# Fitting an antibody to ribosomal silencing factor RsfS

A tryptophan on a β-strand marked our site, near a helical stretch bearing neighboring tyrosines. The target was ribosomal silencing factor RsfS from Chloroflexota, and the binder was an antibody Fv.

Target: MILQPPEIARLVTEIASDKQAIDVVVLDVHASCSFADYFVVCSGDSERQLNAIWDSILDALKEQGVLPLHKEGPAGSGWLLADFGAVVVHIFAPAEREYYQLEQLWKDAVPVLRIQ

Starting design: VH: QVQLVQSGAEVKKPGASVKVSCKASGYESSNLNISWVRQAPGQGIEWMGWILFYFEGGNYAQKVQGRVTMTTDRSTSTAYMDLRSLRSDDTAVYYCARRGRGKWKSDDKSESDFVWGQGTTVTVSS VL: DVVMTQSPLSLPVTLGQPASISCRSSQSLLKSNGKTNFNWFQQRPGQSPRRLIYKISYRASGVPDRFSGSGSGTDFTLKISRVEAEDVGFYYCMQQINGLWTFGGGTKVEIK

Predicted starting complex, target first:
């Protein structure tokens, strides 16, 4: 294992941005969340884009020996989730992101990076 | 078909606690949220909050914040609402509900049905 | 916080005639895309609520076409074009801005 949790979060962020994801945020949640250190939250504007972001992240992390512990979908639901242990990735349709407001559910979460 | 099945009626004394369960059955994804509402006799519907099924993160209505804890058990697909320090005005039918999933913006014609549990009557009396 | 005010609170109706229920929010529910997660629910006597209308104007699955919703911003309306006996019960509007649910106070529909 070579990648540490901050490095995983950064790589995920770069991939999401390359796939034109909207409003990519890394939240430091370790103070409020018992099972993860970081959430990476982003949006796409179509099922196809959600799948593209998803597949690219999974493929890139697999090349680094990082496999998800758990995955949730499908993209048609408007919320894709990949749990890499210390880093959890959330890819939303805009309506679902607005509804859930994940950025605000863990009150002590600290946004440490935001793109767009 | 997705169904929400709740635990049975409860009779409690003031100062006690009640824990209502809500089991999700049928085919569905585990990244859903479960909402809780209540309806006092002859009254409208009051939202209590919701919890994410996978992460247990959620929002509580301010009126019940501090007295309510919502949890989930992913292995049994069951959500729980624990209301403490019961008062007589907590007498109500408690419902769990799961909002339907929206389709993408380009298809505004349909959305999954909004699903309600059958309700759990909680009576708080001395 | 958003307050949802329904009128009328009680609506006696004649079978076969139209009925209209209003819901007003204390603040605009308009989103940048012009659509809002605004719902109407029906609760028949002794039953759990069921959704009639979502996103202001779309009928939920299995809801008769005599039910319609309209509105924008702060003012919303549920219409029943021809009331039937099975329409007796309570009707609630509900909004979900930022995942926070607020219900209207309810409107009781009953046959004269």
């Amino acid at each position: 294992m070579i990648l540490q949790p901050p490095e995983i979060a950064r790589l995920v962020t770069e991939i999401a941005s390359d796939k034109q994801a909207i409003d990519v945020v890394v939240l430091d949640v370790h103070a409020s969340c018992s099972f993860a250190d970081y959430f990476v939250v982003c949006s796409g504007d179509s099922e196809r884009q959600l799948n593209a972001i998803w597949d690219s992240i999974l493929d890139a992390l697999k090349e680094q020996g990082v496999l998800p512990l758990h995955k949730e979908g499908p993209a048609g639901s408007g919320w894709l989730l990949a749990d890499f242990g210390a880093v959890v990735v959330h890819i939303f349709a805009p309506a679902e992101r607005e509804y859930y407001q994940l950025e605000q559910l863990w009150k002590d979460a600290v946004p440490v990076l935001r793109i767009q | 078909q997705v169904q929400l099945v709740q635990s049975g009626a409860e009779v409690k004394k003031p100062g006690a606690s009640v824990k209502v369960s809500c089991k999700a059955s049928g085919y569905e994804s585990s990244n859903l949220n479960i909402s809780w509402v209540r309806q006092a006799p002859g009254q409208g519907i009051e939202w209590m909050g919701w919890i994410l099924f996978y992460f247990e993160g959620g929002n509580y209505a301010q009126k019940v914040q501090g007295r309510v804890t919502m949890t989930t058990d992913r292995s049994t697909s069951t959500a729980y609402m624990d209301l403490r320090s019961l008062r007589s005005d907590d007498t109500a039918v408690y419902y769990c509900a799961r909002r339907g999933r929206g389709k993408w913006k380009s298809d505004d014609k349909s959305e999954s049905d909004f699903v309600w549990g059958q309700g759990t009557t909680v009576t708080v009396s001395s | 916080d958003v307050v949802m005010t329904q009128s009328p609170l009680s609506l006696p109706v004649t079978l076969g005639q139209p009925a209209s229920i209003s819901c007003r929010s204390s603040q605009s529910l308009l989103k940048s895309n012009g659509k809002t997660n605004f719902n109407w629910f029906q609760q028949r006597p002794g039953q759990s609520p069921r959704r009639l209308i979502y996103k202001i104007s779309y009928r939920a699955s299995g809801v008769p076409d005599r039910f319609s919703g309209s509105g924008s911003g702060t003012d919303f309306t549920l219409k029943i074009s021809r009331v039937e006996a099975e329409d007796v019960g309570f009707y609630y509007c509900m909004q979900q801005i930022n995942g926070l649910w607020t219900f209207g106070g309810g409107t009781k529909v009953e046959i004269k």

Every structure and every effect on binding here came from computation, with no experiment behind it. H: and L: mark the antibody's heavy and light chains, each numbered sequentially; unprefixed residues belong to the target. Each round was built on, and compared with, the best so far, our working design.

## 1. H:Gly58Ile + H:Trp104Asn

We began with H:Gly58 in CDR-H2, which grazed Leu105, and H:Trp104 in CDR-H3, which lay against Asp45, Ser46, Glu47, Leu50, Gly78 and Ala93. The pair of edits scored level with the start, which we kept. Neither new residue held a steady contact, and H:Trp50 left Tyr100. The tryptophan's broad footprint may have mattered less than it seemed to, though the edits were never separated.

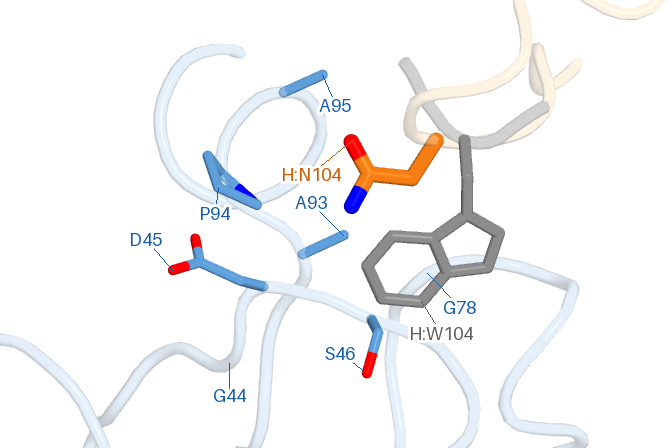
H:Trp104Asn near Asp45, Ser46, Gly78 and Ala93, with the old side chain gray, the new one orange and target residues blue. Only one of the repeated predictions is pictured each time, with dashes for its possible hydrogen bonds; the text follows the consensus of the predictions, so the two can differ.

## 2. H:Tyr54Glu

In CDR-H2, H:Tyr54 rested on His70 and Leu81 and hydrogen-bonded to Asp83. Glutamate was predicted to diminish binding sharply. No reliable pose emerged; plausibly, losing the ring and placing an acid near Asp83 both hurt.

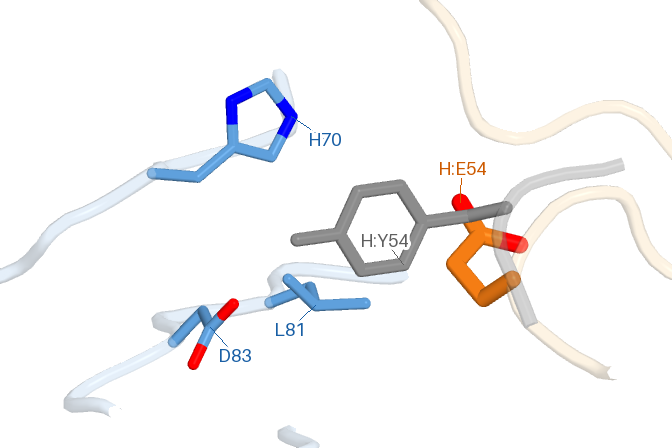
H:Tyr54Glu overlaid on the earlier pose, with His70, Leu81 and Asp83.

## 3. H:Asn59Tyr

Further along, H:Asn59 only brushed Leu105. With tyrosine, the antibody was less likely to bind, by the model. Yet the ring settled on Leu105 and H:Asn33 gained a hydrogen bond to Tyr100, so the contacts left the loss unexplained.

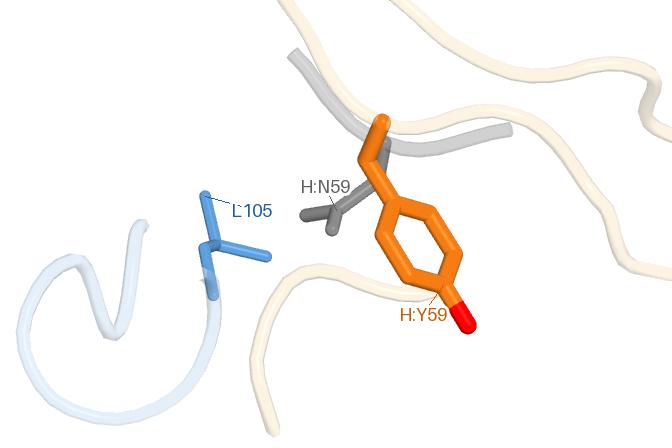
H:Asn59Tyr beside Leu105, with the old binder overlaid on the new pose.

## 4. L:Gly99Gln

In CDR-L3, L:Gly99 made a backbone-to-backbone hydrogen bond with Tyr99. This variant scored below the working design. Glutamine bonded to the same target backbone and leaned on Tyr99 and Tyr100, but L:Trp101 lost its bond to Tyr99 and H:Trp50 left Tyr100. A side chain here probably crowded its neighbors.

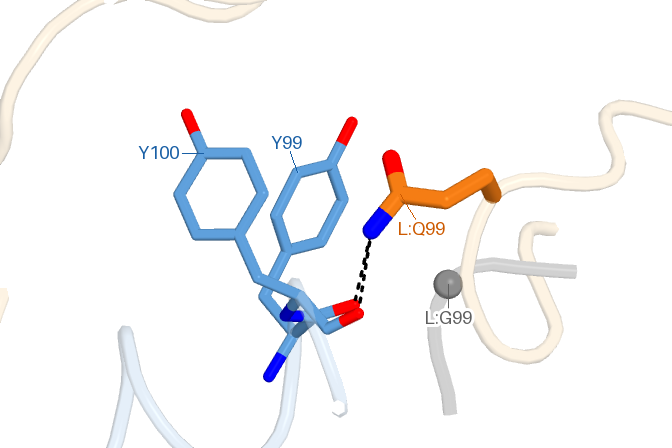
L:Gly99Gln with Tyr99 and Tyr100.

## 5. L:Asn98Gln

Next door, L:Asn98 sat against Gln101. Lengthening it by a methylene was predicted to destabilize the complex. The pose was too uncertain to show why.

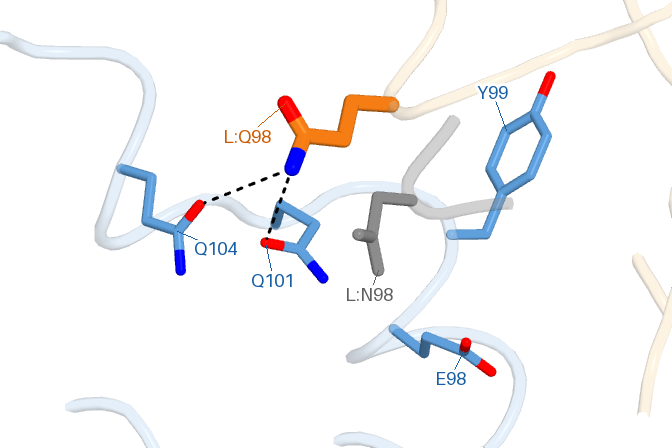
L:Asn98Gln with Glu98, Tyr99, Gln101 and Gln104.

## 6. H:Leu32Arg

In CDR-H1, H:Leu32 had no lasting contact with the target. Arginine was predicted to boost binding and entered the working design. It formed a salt bridge with Glu72, lay against Trp79, and hydrogen-bonded to the backbones of Gly73 and Trp79. Its long reach and flat, charged tip likely suited this combination of acid, ring and exposed backbone.

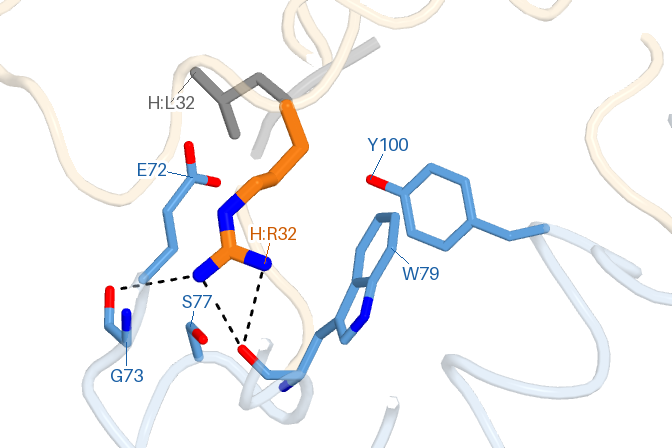
H:Leu32Arg with Glu72, Gly73, Ser77, Trp79 and Tyr100.

## 7. H:Lys103Thr

In CDR-H3, H:Lys103 had no steady target partner. Threonine scored above the working design and was carried forward. It merely grazed Glu96, but neighboring H:Trp104 gained contact with Gly76, so the benefit may have come through the loop's shape.

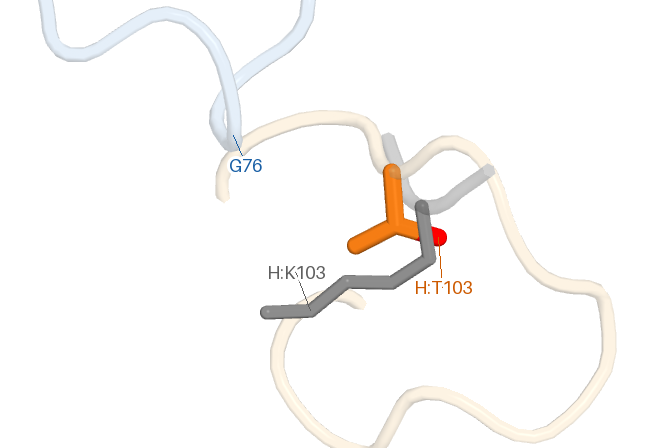
H:Lys103Thr near Gly76.

## 8. H:Asn31Lys

Back in CDR-H1, H:Asn31 lightly touched Glu72 and Trp79. Lysine was predicted to diminish binding. It pressed against both residues, and its backbone bonded to Glu72, but no salt bridge formed. Perhaps another positive charge was unwelcome beside H:Arg32.

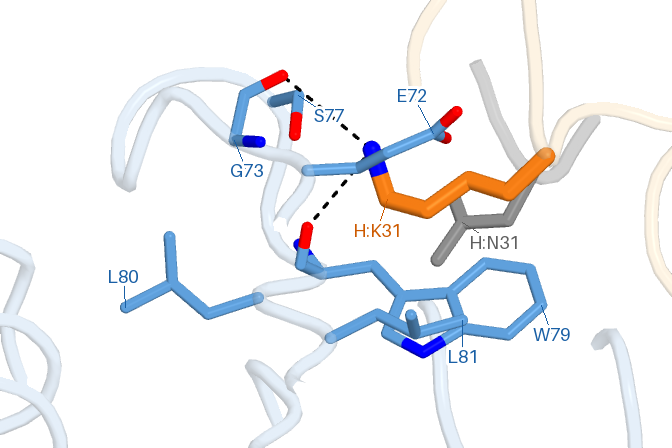
H:Asn31Lys with Glu72, Gly73 and Trp79.

## 9. H:Asn31Leu

Leucine next replaced the same asparagine at the edge of Glu72 and Trp79. Predicted binding stayed about the same, and we kept asparagine. Leucine only skimmed Glu72, while H:Trp50 gained contact with Tyr100. The amide apparently contributed little.

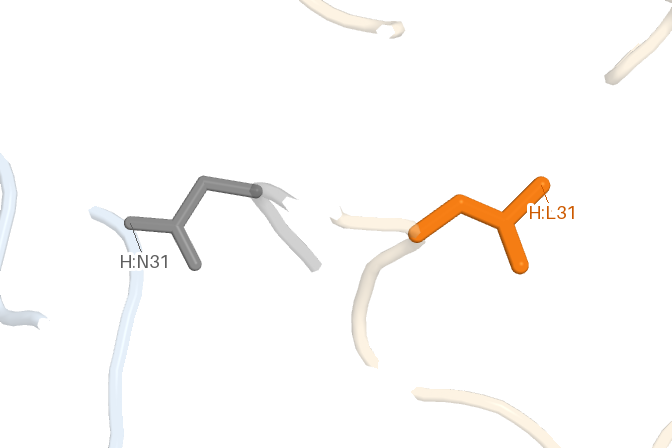
H:Asn31Leu, with the old binder overlaid on the new pose and no target residue near enough to draw.

## 10. H:Tyr54Lys

This round put a base in place of the tyrosine that met His70, Leu81 and Asp83. The model made this variant less likely to bind. Lysine formed a salt bridge with Asp83 and touched Phe35, but the pose shifted: H:Glu28 reached Pro74 and Ser77, while H:Phe55 lost Leu81, Val88 and His90. Complementary charge apparently could not replace a ring that helped seat the loop.

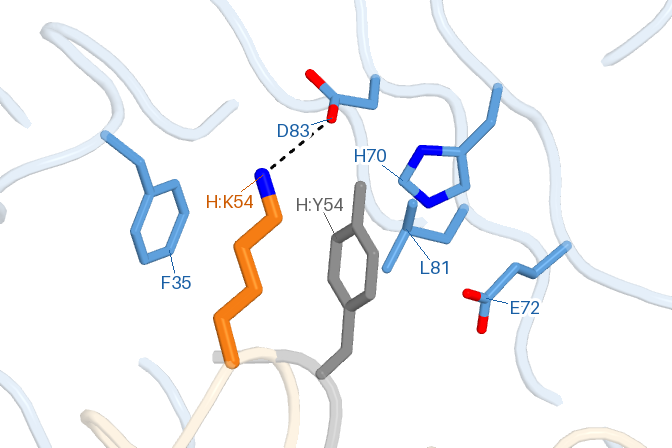
H:Tyr54Lys with Phe35, His70, Glu72, Leu81 and Asp83.

## 11. H:Asn31His

We returned to H:Asn31 and its faint contact with Glu72 and Trp79. Histidine scored about even, leaving the working design unchanged. It nestled against both residues and hydrogen-bonded to Glu72 and the Trp79 backbone. Those bonds may only have repaid the cost of displacing water.

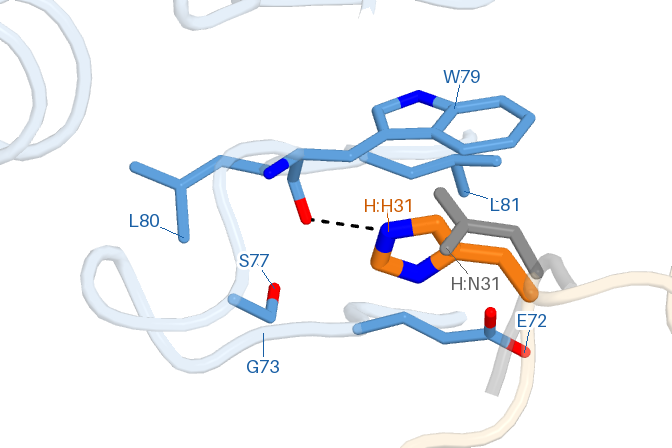
H:Asn31His with Glu72, Gly73 and Trp79.

## 12. H:Asn31Trp

Tryptophan then took the place of that asparagine beside Glu72 and Trp79. The complex was predicted to be about as stable as before, so asparagine stayed. The ring just brushed Glu72, and H:Trp50 gained contact with Tyr100. This position seemed indifferent to size among uncharged side chains.

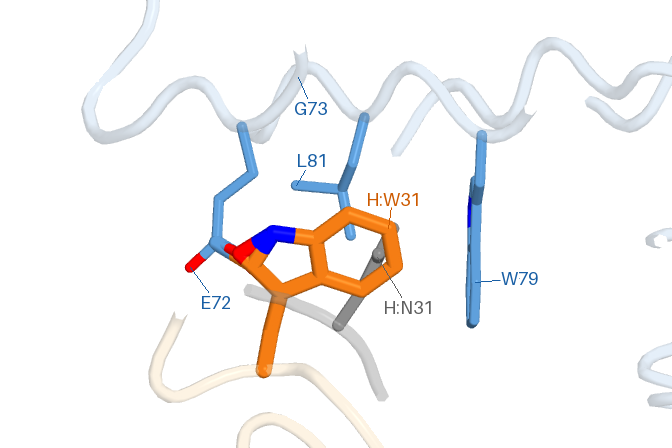
H:Asn31Trp with Glu72, Gly73, Trp79 and Leu81.

## 13. H:Gly57Val + L:Lys31Met

In CDR-H2, H:Gly57 skimmed Leu105 and Trp106; in CDR-L1, L:Lys31 lay against Glu98 and formed a salt bridge with it. Together, the edits were predicted to stabilize the complex greatly, and both joined the working design.

Valine packed against Leu105 and Trp106. Methionine hardly touched Glu98, but the L:Ser32 backbone now bonded to that glutamate. H:Arg32 also closed on Glu72, and H:Trp50 on Tyr100. Covering a hydrophobic patch was a plausible source of the gain, though neither edit was tested alone.

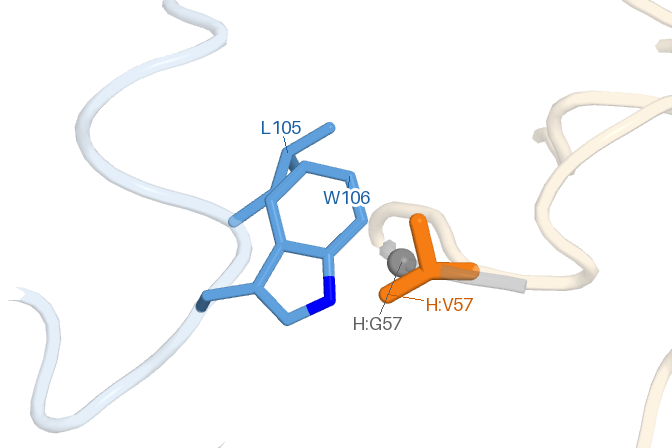
H:Gly57Val with Leu105 and Trp106.

## 14. L:Trp101Tyr

In CDR-L3, L:Trp101 hydrogen-bonded to Tyr99. The swap scored far below the working design. The new ring scarcely reached Tyr99, the backbone bond to that residue passed from L:Gly99 to L:Asn98, and H:Arg32 lost its packing against Glu72. The indole's size and geometry probably kept this loop in register.

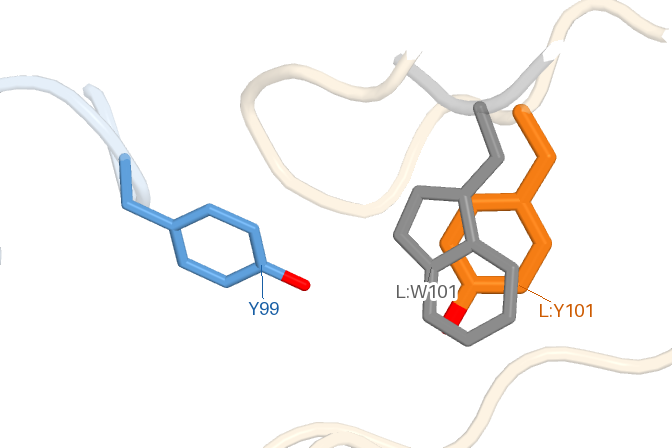
L:Trp101Tyr with Tyr99.

## 15. H:Leu52Tyr + H:Arg99Ile

In CDR-H2, H:Leu52 touched Trp79 and Tyr100; in CDR-H3, H:Arg99 lay on Tyr99 and formed a salt bridge with Glu96. The double variant was far less likely to bind, by the model.

The pose moved. Tyrosine met Trp79, Leu81, His90 and Leu102, while isoleucine kept only Tyr99. New contacts from H:Gly102 to Glu96 and H:Trp104 to Ala75 appeared, but H:Trp50 left Tyr100, and H:Phe55 left His90 and Trp106. Crowding, the missing salt bridge, or both could have been responsible.

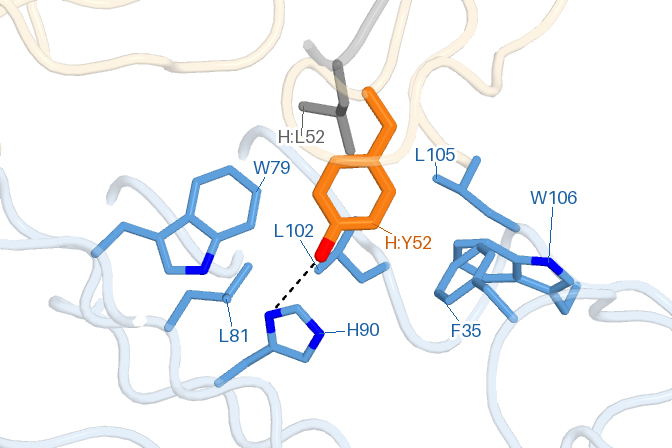
H:Leu52Tyr with Trp79, Leu81, His90 and Leu102.

## 16. H:Tyr54Ile + L:Gly99Thr

H:Tyr54 had rested on His70, Leu81 and Asp83, bonding to the last, and L:Gly99 had bonded to the Tyr99 backbone. Replacing both was predicted to diminish binding.

Isoleucine touched Glu72 and Leu81, threonine touched Tyr99 and Tyr100, and both original hydrogen bonds vanished. H:Asn33 bonded to Tyr100 and H:Arg74 paired with Glu72, but H:Arg32 loosened against Glu72 and H:Phe55 left Val88. Either edit could have hurt, as earlier substitutions at both positions had.

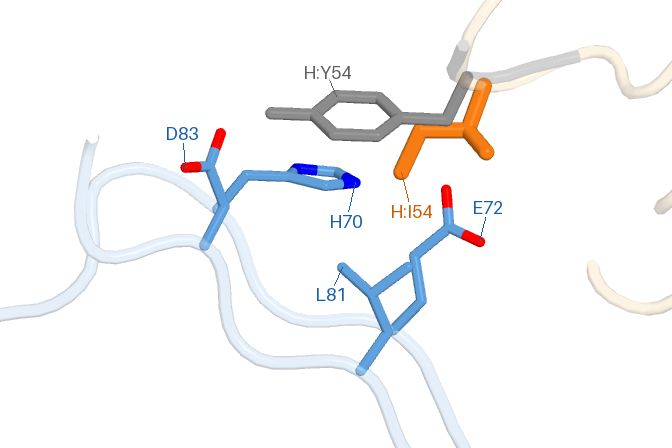
H:Tyr54Ile with His70, Glu72, Leu81 and Asp83.

## What this target wanted

The best design, from round 13, carried H:Leu32Arg + H:Gly57Val + H:Lys103Thr + L:Lys31Met. It scored far above the start, with a confidently modelled interface.

Final design: VH: QVQLVQSGAEVKKPGASVKVSCKASGYESSNRNISWVRQAPGQGIEWMGWILFYFEVGNYAQKVQGRVTMTTDRSTSTAYMDLRSLRSDDTAVYYCARRGRGTWKSDDKSESDFVWGQGTTVTVSS VL: DVVMTQSPLSLPVTLGQPASISCRSSQSLLMSNGKTNFNWFQQRPGQSPRRLIYKISYRASGVPDRFSGSGSGTDFTLKISRVEAEDVGFYYCMQQINGLWTFGGGTKVEIK

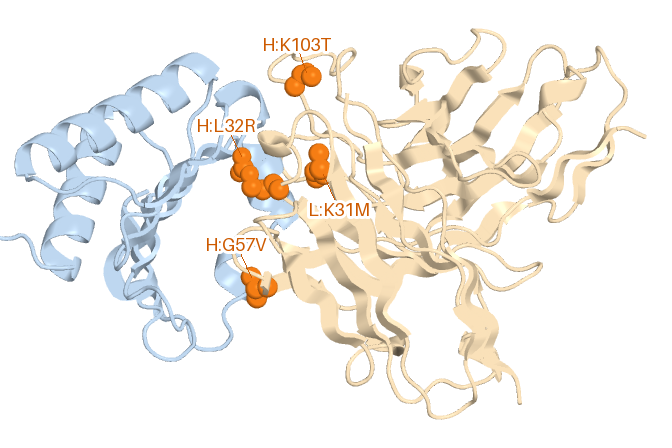
The final complex, with the target pale blue, the binder pale orange and the changed side chains as orange spheres.

On the target's strands, the predictions favored an arginine, H:Arg32, spanning Glu72 and Trp79, and a hydrogen-bonding aromatic, H:Tyr54, over His70, Leu81 and Asp83. Alongside, they favored hydrophobic cover: H:Phe55 on Phe35, Leu81, Val88, His90 and Trp106, H:Leu52 and H:Trp50 around Tyr100, and H:Val57 on Leu105 and Trp106, although these were not tested singly.

Around Tyr99, the predictions favored keeping L:Gly99 for its backbone bond, L:Trp101 for its indole, and the short L:Asn98 against Gln101. H:Arg99 retained its salt bridge to Glu96. In CDR-H3, threonine was preferred to lysine at H:103, while the need for H:Trp104 remained uncertain.

The predictions argued against either charge at H:54, lysine at H:31, tyrosine at H:59, and added bulk at L:98 or L:99. New contacts alone were a poor guide, especially when they came at the expense of established ones.